# Editing an antibody Fv against a Dehalococcoidia aminotransferase domain protein

The target was an aminotransferase class I/class II large domain-containing protein from a Dehalococcoidia bacterium.

Target sequence: MMEKFRIRRKIVHEGLNSIEGIDCRLPLGAFYAFPNISGTGLTSSEFAGKAFDEYGVALLSGTAFGKYGDNYIRISFANSEDNLSLAIDRLSKMIKDLH

Starting Fv, numbered sequentially along each chain: VH: QVQLQQSGPGLVKPSGTLSLTCAVSGASISDGVPWSWVRQSPGRGLEWIGGIADGGRPAYSPSLKSRVTMSVDQPKNQFSLHLTSVTAADTAVYYCARFALGLDYWGQGTLVTVSS VL: DIQLTQSPSSLSVSVGDRVTITCRASQAIYYELAWYQQKPGKAPKLLLYAASFLQSGVPSRFSGSGSGTDFTLTISSLQPEDFATYYCQHSIRGIFFGGGTKVEIK

Co-folded model of the target and the binder:
């Protein structure tokens, strides 16, 4: 049980950090990650909206905490390894398409 | 198991300061997940007061921003609410809560009455 | 600010009924909507997050749907412990709650 969560955490942590402009600390708490996406040139709302509308990835913005949270998104990794890998691939494509 | 335990006085005089503390067990308060205060009254329903995200910078509801401060005591694994210049309109049940993908853990609630 | 309007404000129902509660946002909030149950004298309890995902320990009779502006909480077959007040909440540029829907025994 714990081994599956460690694998999913590794997929998300390493996968997000491989994307240009995204910096994700190792998740220390529950089954969530809060990567910094400020290096992408998108705000939190722009990132979440684009991911949903154009790339089919449902994630949450960090905008609840105003300007501070505008650099972050909120991601659950309570999902299958395949679905997490697919989401990472789609986000990577999204960022590549910005350039 | 994450648990949130509230403490603080339930009676505050008008013009005084409301002060509440939330002690967290089962998780570190510095684990990157934001921690919030919410209040509830018959006239206002549920109202978010503010919170502290990772990195320690608070965010406050615009309607309360001028009167509210929040702080973290990392060694005690606690966070606190201070609301100044209170009036009867501030009478409410006050909750601390953790904000992950929703407000998933809540304190037990503290009724704070503002009365002479 | 993005306002949430819940309807109805209250309803009277019987055990076994299918219950539907709506929450409408004044602007698009995508999937950033959560649902809470509250019983008198207790803190709210998270039921669903991201519009349709059940929080751990929540019975499967609770479900959520919607995206954008129009969201629905459904209780497929109401149980005695489900008489409560239900709130929606979004987290776009702040944290804001709907006005609540009181589900009462008929």

All structures and binding outcomes here were computed, and none was measured.

## Candidate 1: VH Arg57Ser, VL Tyr30Ala

These edits were predicted to loosen the hold on the target. VH Arg57 had rested against target Tyr68, while VL Tyr30 only grazed target Asp53. With both shortened, no reliable binding arrangement emerged, so the cause was unclear. The starting design remained the incumbent.

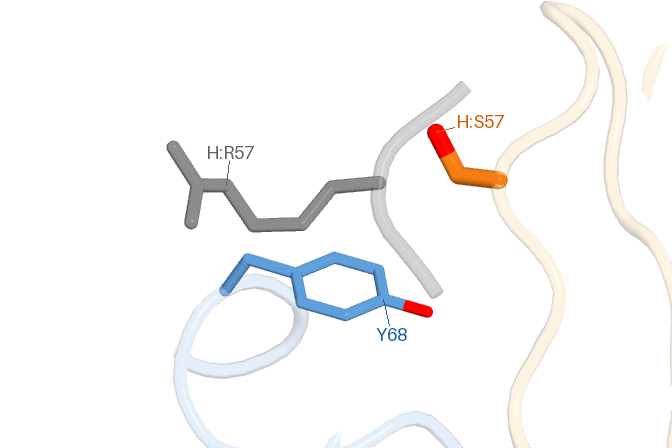
VH Arg57Ser beside target Tyr68, with the old side chain gray, the new one orange and the target blue. Only one of the repeated predictions is pictured each time, with dashes for its possible hydrogen bonds; the description keeps to bonds found in a majority of the models.

## Candidate 2: VH Ser30Thr, VH Asp54Leu, VL Ile92Tyr

Here predicted binding went up. VH Leu54 traded the aspartate's salt bridge with target Arg25 for packing against target Phe34 and Tyr72, an aromatic patch that plausibly suited a hydrophobic side chain. VL Tyr92 reached target Ser45, whereas isoleucine had only brushed target Ser61 and Thr63. VH Thr30 made no lasting contact. The credit could not be divided, and all three edits entered the incumbent.

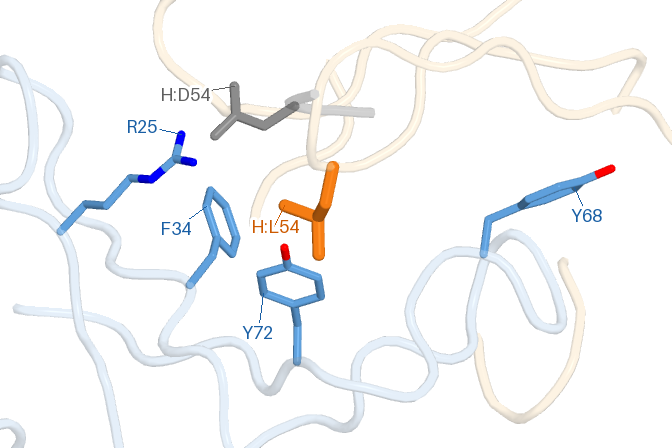
VH Asp54Leu with target Arg25, Phe34, Tyr68 and Tyr72.

## Candidate 3: VH Val33Pro, VH Ala100Gly

One would expect this variant to bind more weakly than the incumbent. VH Pro33 touched target Tyr32 as well as Phe34. In CDR-H3, Gly100 kept the backbone hydrogen bond to target Arg74 but lost alanine's packing on target Tyr32. Removing that methyl group may have left a gap and loosened the loop. The pair was dropped.

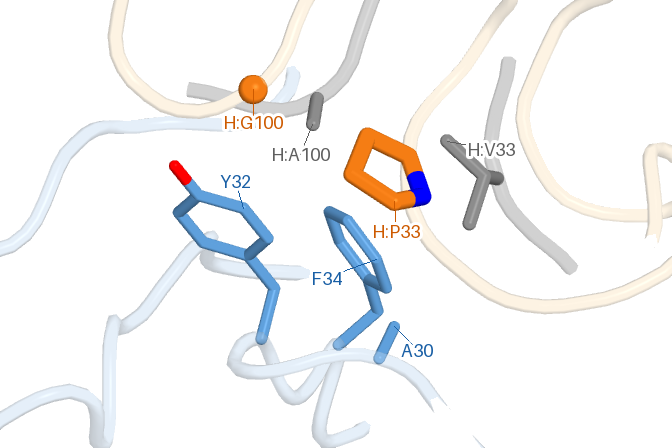
VH Val33Pro and Ala100Gly with target Ala30, Tyr32 and Phe34.

## Candidate 4: VL Tyr31Ile, VL Ser91Gly

With these edits, the model had the target held more tightly. VL Ile31 stayed against target Phe52 and Ala58 but gave up tyrosine's contacts with target Leu59 and Leu60. VL Gly91 kept the backbone pairing with target Ala64 while losing serine's packing there and its hydrogen bond to target Arg74. These losses did not explain the gain. Both edits were carried forward.

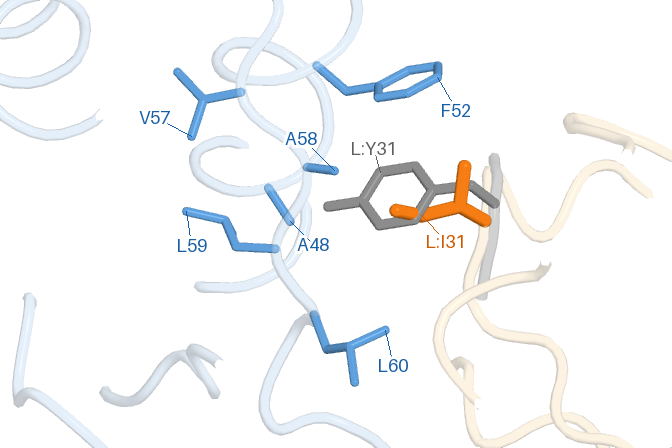
VL Tyr31Ile with target Phe52, Ala58, Leu59 and Leu60.

## Candidate 5: VH Val33Ala, VL Arg93Tyr

Predicted binding fell sharply. VH Ala33 no longer reached target Tyr32 and Phe34 as valine had. VL Tyr93 packed against target Ser45 and Thr63 and hydrogen-bonded to Ser45, but the arginine's backbone bonds to Thr63 disappeared. Either loss could have outweighed the new contacts, and the incumbent stayed.

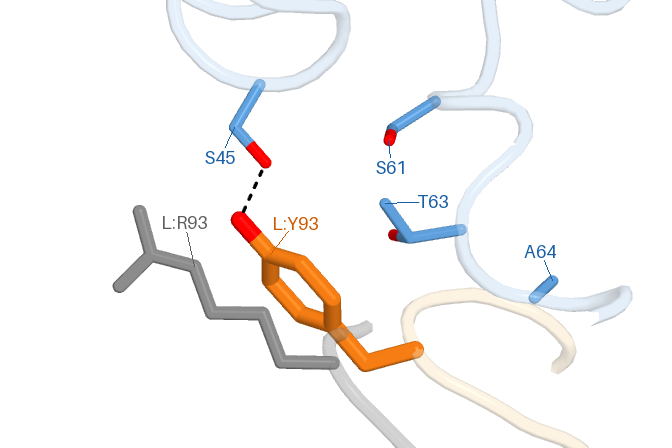
VL Arg93Tyr with target Ser45, Ser61, Thr63 and Ala64.

## Candidate 6: VH Val33Phe, VH Phe99Thr

Weaker binding was expected of this pair. VH Phe33 added target Ala30 to valine's contacts. However, VH Phe99 had spanned target Ala64, Phe65 and Arg74, and threonine reached only Phe65. VH Arg98 also lost its hydrogen bond to target Tyr32. The extra ring in CDR-H1 apparently could not replace the one removed from CDR-H3, and neither edit was kept.

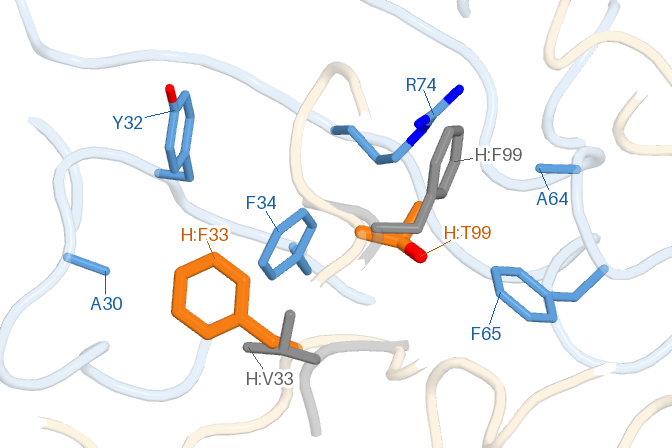
VH Val33Phe and Phe99Thr with target Ala30, Tyr32, Phe34, Ala64, Phe65 and Arg74.

## Candidate 7: VH Arg57Lys, VL Gly94Tyr

If adopted, these edits were predicted to weaken the grip greatly. VH Arg57 had lain against target Tyr68, and VL Gly94 had paired with the backbone of target Thr63 and Ala64. No trustworthy complex was obtained. Tyrosine may have crowded that close approach, or lysine may have lacked arginine's flat stacking surface. Both were discarded.

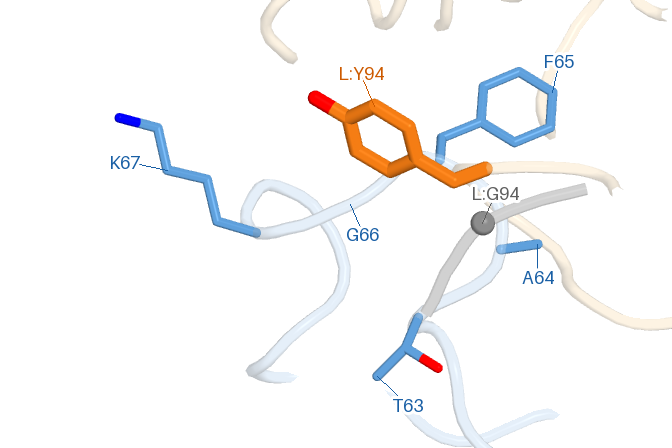
VL Gly94Tyr, overlaid on the incumbent's pose, with target Thr63, Ala64 and Phe65.

## Candidate 8: VH Trp35Val, VL Gly91Val

The computed effect on binding was strongly negative. VH Trp35 had only skimmed target Phe65, while VL Gly91 bonded to the backbone of target Ala64. The variant could not be placed with confidence. Branched valine might have fitted poorly where serine and glycine had fitted, though losing tryptophan could also have reshaped CDR-H1. The incumbent stood.

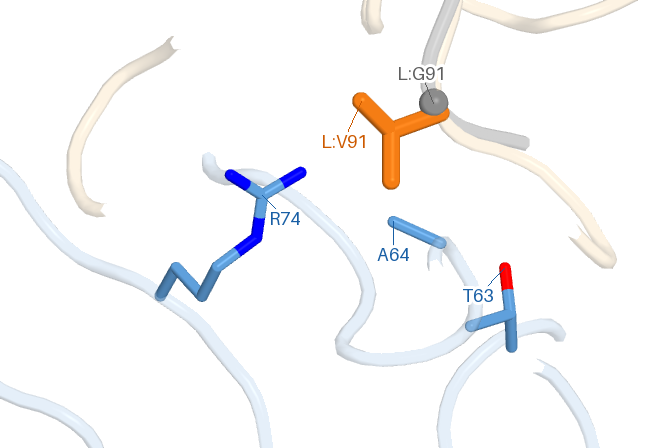
VL Gly91Val, overlaid on the incumbent's pose, with target Thr63, Ala64 and Arg74.

## Candidate 9: VH Val33Pro, VL Arg93Lys

One would expect this variant to bind more tightly than the incumbent. VH Pro33 preserved valine's packing on target Tyr32 and Phe34, and its ring may have stiffened CDR-H1. VL Lys93 still bonded to target Thr63 through its own backbone, although the backbone-to-backbone pairing went. The contacts offered no clear reason for the gain. Both edits were adopted, and proline's success here cast more suspicion on VH Ala100Gly in candidate 3.

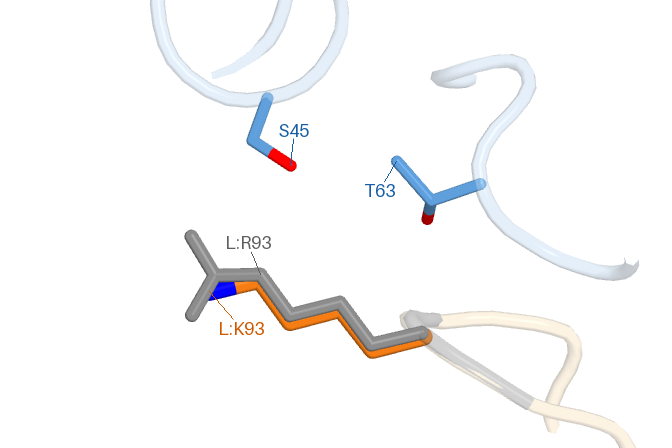
VL Arg93Lys with target Ser45 and Thr63.

## Candidate 10: VH Gly56Glu, VH Ala100Gly, VL Ile95Val

These edits gave a looser predicted hold. VH Glu56 reached target Tyr68, where glycine had made no stable contact. But VH Gly100 lost target Tyr32, and VL Val95 kept target Ala64 while losing Phe65. VH Trp48 and Ala53 also left Phe65, suggesting poorer coverage of that ring. Nothing was carried forward.

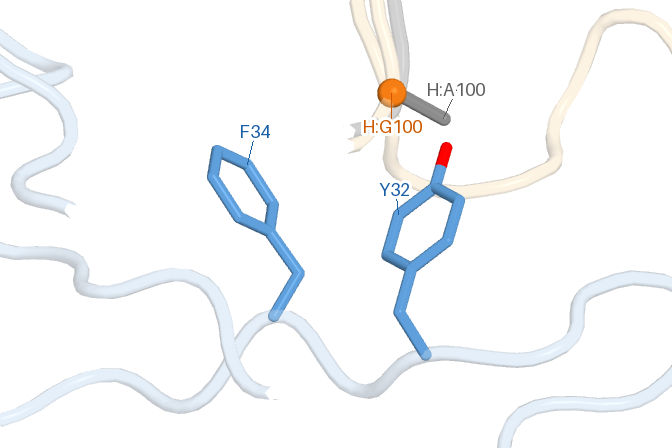
VH Ala100Gly with target Tyr32 and Phe34.

## Candidate 11: VH Pro34Ala, VH Ala100Gly

Predicted binding dropped steeply. VH Pro34 had bridged target Phe34 and Phe65, but alanine touched only Phe65. VH Gly100 again gave up target Tyr32. Trimming both loops probably exposed too much aromatic surface, despite a new contact between VH Asp31 and target Leu28. The incumbent was retained.

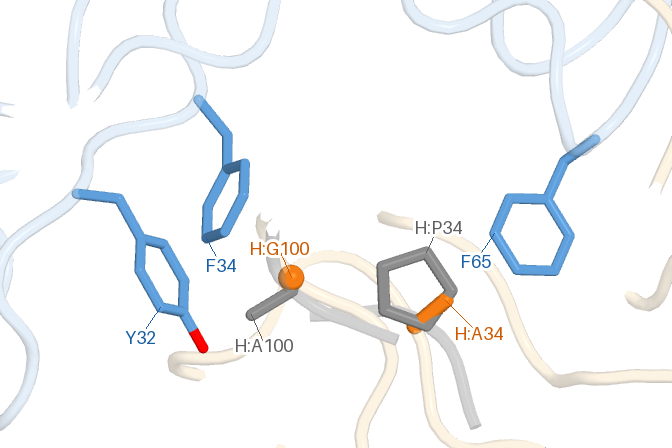
VH Ala100Gly and Pro34Ala with target Tyr32, Phe34 and Phe65.

## Candidate 12: VH Gly32Leu, VH Gly56Glu, VL Ile95Val

This combination was expected to bind less tightly. Unlike glycine, VH Leu32 engaged the target, packing on Phe34 and Tyr72 and making a backbone hydrogen bond to Tyr68. VH Leu54 lost target Phe34, so the leucines may have competed for one patch. VH Glu56 again met target Tyr68, while VL Val95, VH Trp48 and VH Ala53 lost target Phe65. The edits were dropped.

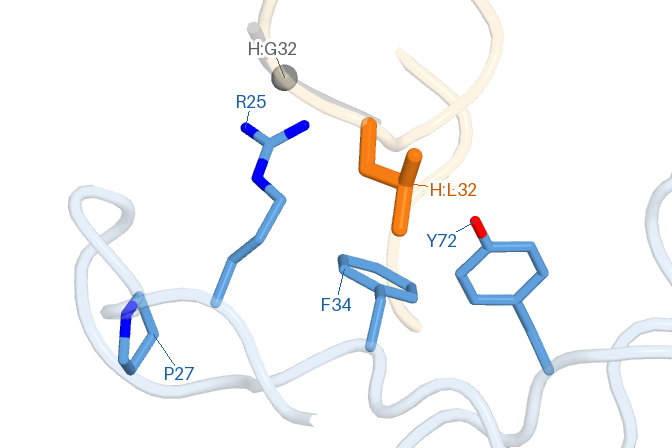
VH Gly32Leu with target Arg25, Pro27, Phe34 and Tyr72.

## Candidate 13: VH Gly32Leu, VH Gly56Glu

With this pair, the modelled grip was much weaker. VH Leu32 took over target Phe34 and Tyr72, and VH Leu54 lost both. Likewise, VH Glu56 touched target Tyr68 while VH Ala53 left it. The new side chains seemed to displace existing packing, and neither was kept. Candidate 12, differing only by VL Ile95Val, had suffered less, so that edit was not harmful in every setting.

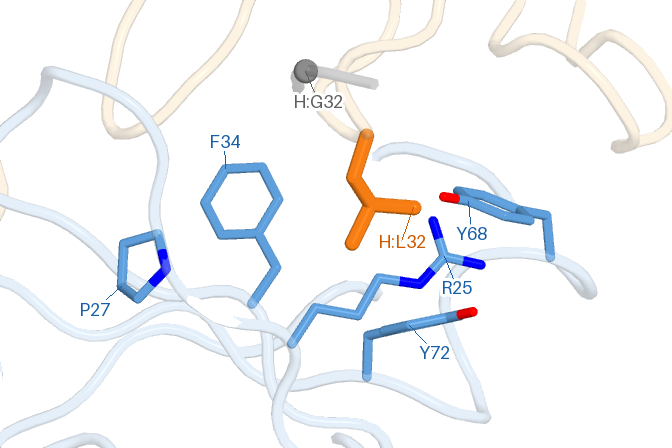
VH Gly32Leu with target Pro27, Phe34, Tyr68 and Tyr72.

## Candidate 14: VH Gly56Glu, VL Ile95Val

Computed binding went down. VH Glu56 gained target Tyr68, but VH Ala53 lost both Tyr68 and Phe65. VL Val95, a carbon shorter than isoleucine, fell short of target Phe65, and VH Trp48 lost it too. The decline therefore needed neither VH Gly100 nor VH Leu32. The incumbent stayed.

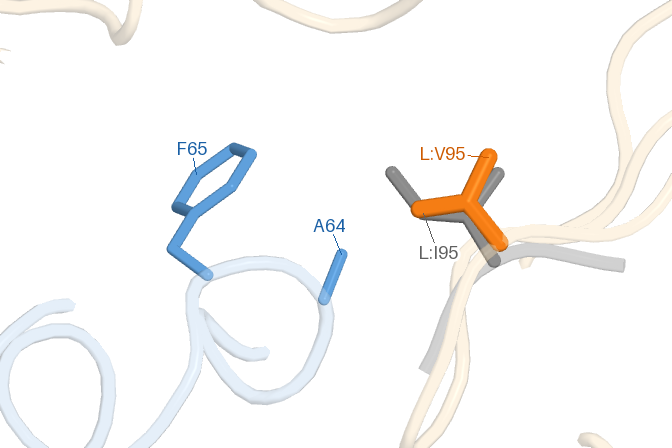
VL Ile95Val with target Ala64 and Phe65.

## Candidate 15: VH Ala100Gly, VL Ile95Val

One would expect far weaker binding from this variant. VH Gly100 lost target Tyr32, and VL Val95 and VH Trp48 lost target Phe65. VH Phe99 also left target Arg74, and VL Gly94 lost its backbone bond to target Thr63. Small deletions seemed to unsettle both CDR3 loops, though the contacts did not clearly explain why candidate 10, which also had VH Glu56, suffered less. Neither edit was kept.

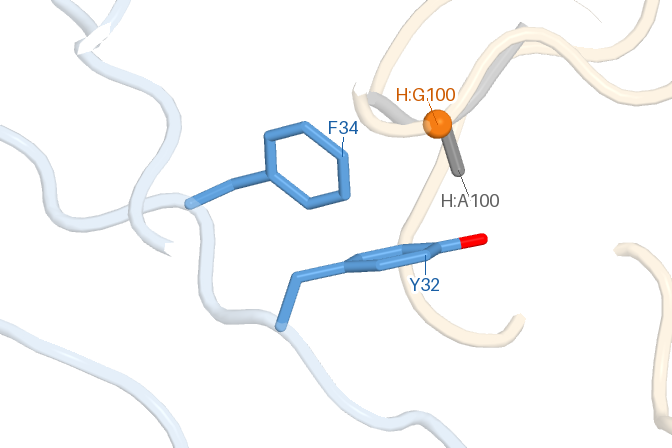
VH Ala100Gly with target Tyr32 and Phe34.

## Candidate 16: VH Arg98Thr, VL Ala50Asn, VL Tyr92Leu

These edits were predicted to weaken the hold severely. VH Arg98 had hydrogen-bonded and packed with target Tyr32, VL Ala50 had touched target Leu60, and VL Tyr92 had touched target Ser45. No dependable complex emerged. Shorter reach or a polar amide beside leucine could have contributed, but no edit was isolated, and all were discarded.

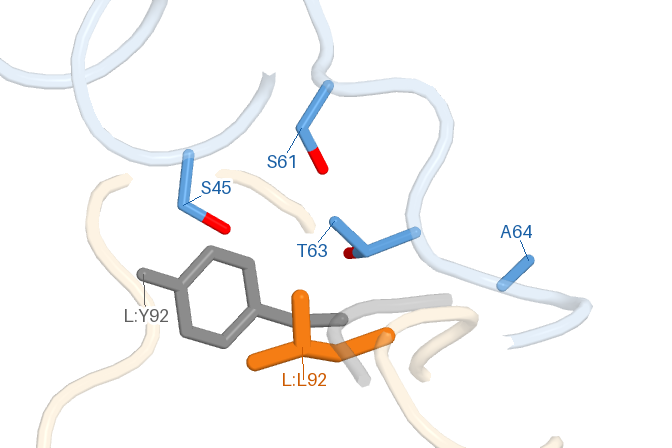
VL Tyr92Leu, overlaid on the incumbent's pose, with target Ser45, Ser61, Thr63 and Ala64.

## The resulting design and what the target favored

Candidate 9 was the best overall, with a confidently modelled interface and far better predicted binding than the start. It carried VH Ser30Thr, Val33Pro and Asp54Leu, plus VL Tyr31Ile, Ser91Gly, Ile92Tyr and Arg93Lys.

Final sequence: VH: QVQLQQSGPGLVKPSGTLSLTCAVSGASITDGPPWSWVRQSPGRGLEWIGGIALGGRPAYSPSLKSRVTMSVDQPKNQFSLHLTSVTAADTAVYYCARFALGLDYWGQGTLVTVSS VL: DIQLTQSPSSLSVSVGDRVTITCRASQAIYIELAWYQQKPGKAPKLLLYAASFLQSGVPSRFSGSGSGTDFTLTISSLQPEDFATYYCQHGYKGIFFGGGTKVEIK

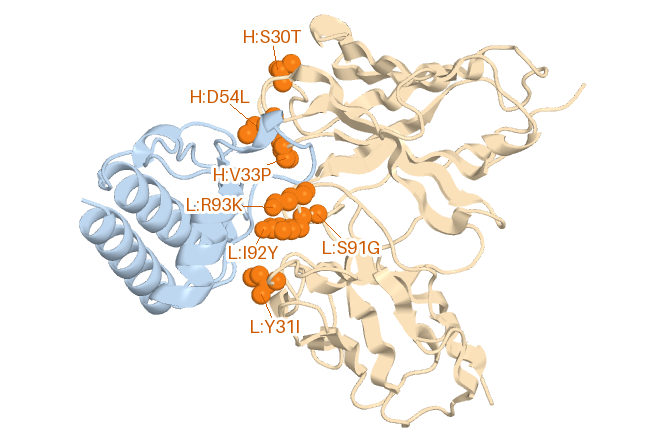
The final complex, with the target pale blue, the binder pale orange and side chains changed from the start as orange spheres.

Edits always came in groups, so preferences at single positions remained inferences. The predictions favored close, largely nonpolar coverage of the target's aromatic residues. VH Pro33, Pro34, Leu54 and Ala100 covered target Tyr32, Phe34 and Tyr72. VH Trp48, Ala53, Phe99 and VL Ile95 surrounded target Phe65, and VH arginines at 57 and 98 lay against target Tyr68 and Tyr32. VL Tyr30 and Ile31 covered target Phe52.

They also favored a CDR-L3 backbone bonded to target Thr63 and Ala64, with glycines at VL 91 and 94, tyrosine at 92 and lysine at 93. VL Glu32 supplied a salt bridge to target Arg74 and hydrogen bonds to target Ser61, while VH Leu101 packed on target Leu60 and Arg74, although neither position was varied.

The predictions disfavored combinations that shrank VH 33, 34, 57, 98, 99 or 100, put bulky side chains at VL 91 or 94, or filled the VH glycines at 32 and 56. New contacts tended to disappoint when established packing or backbone bonds were lost alongside them.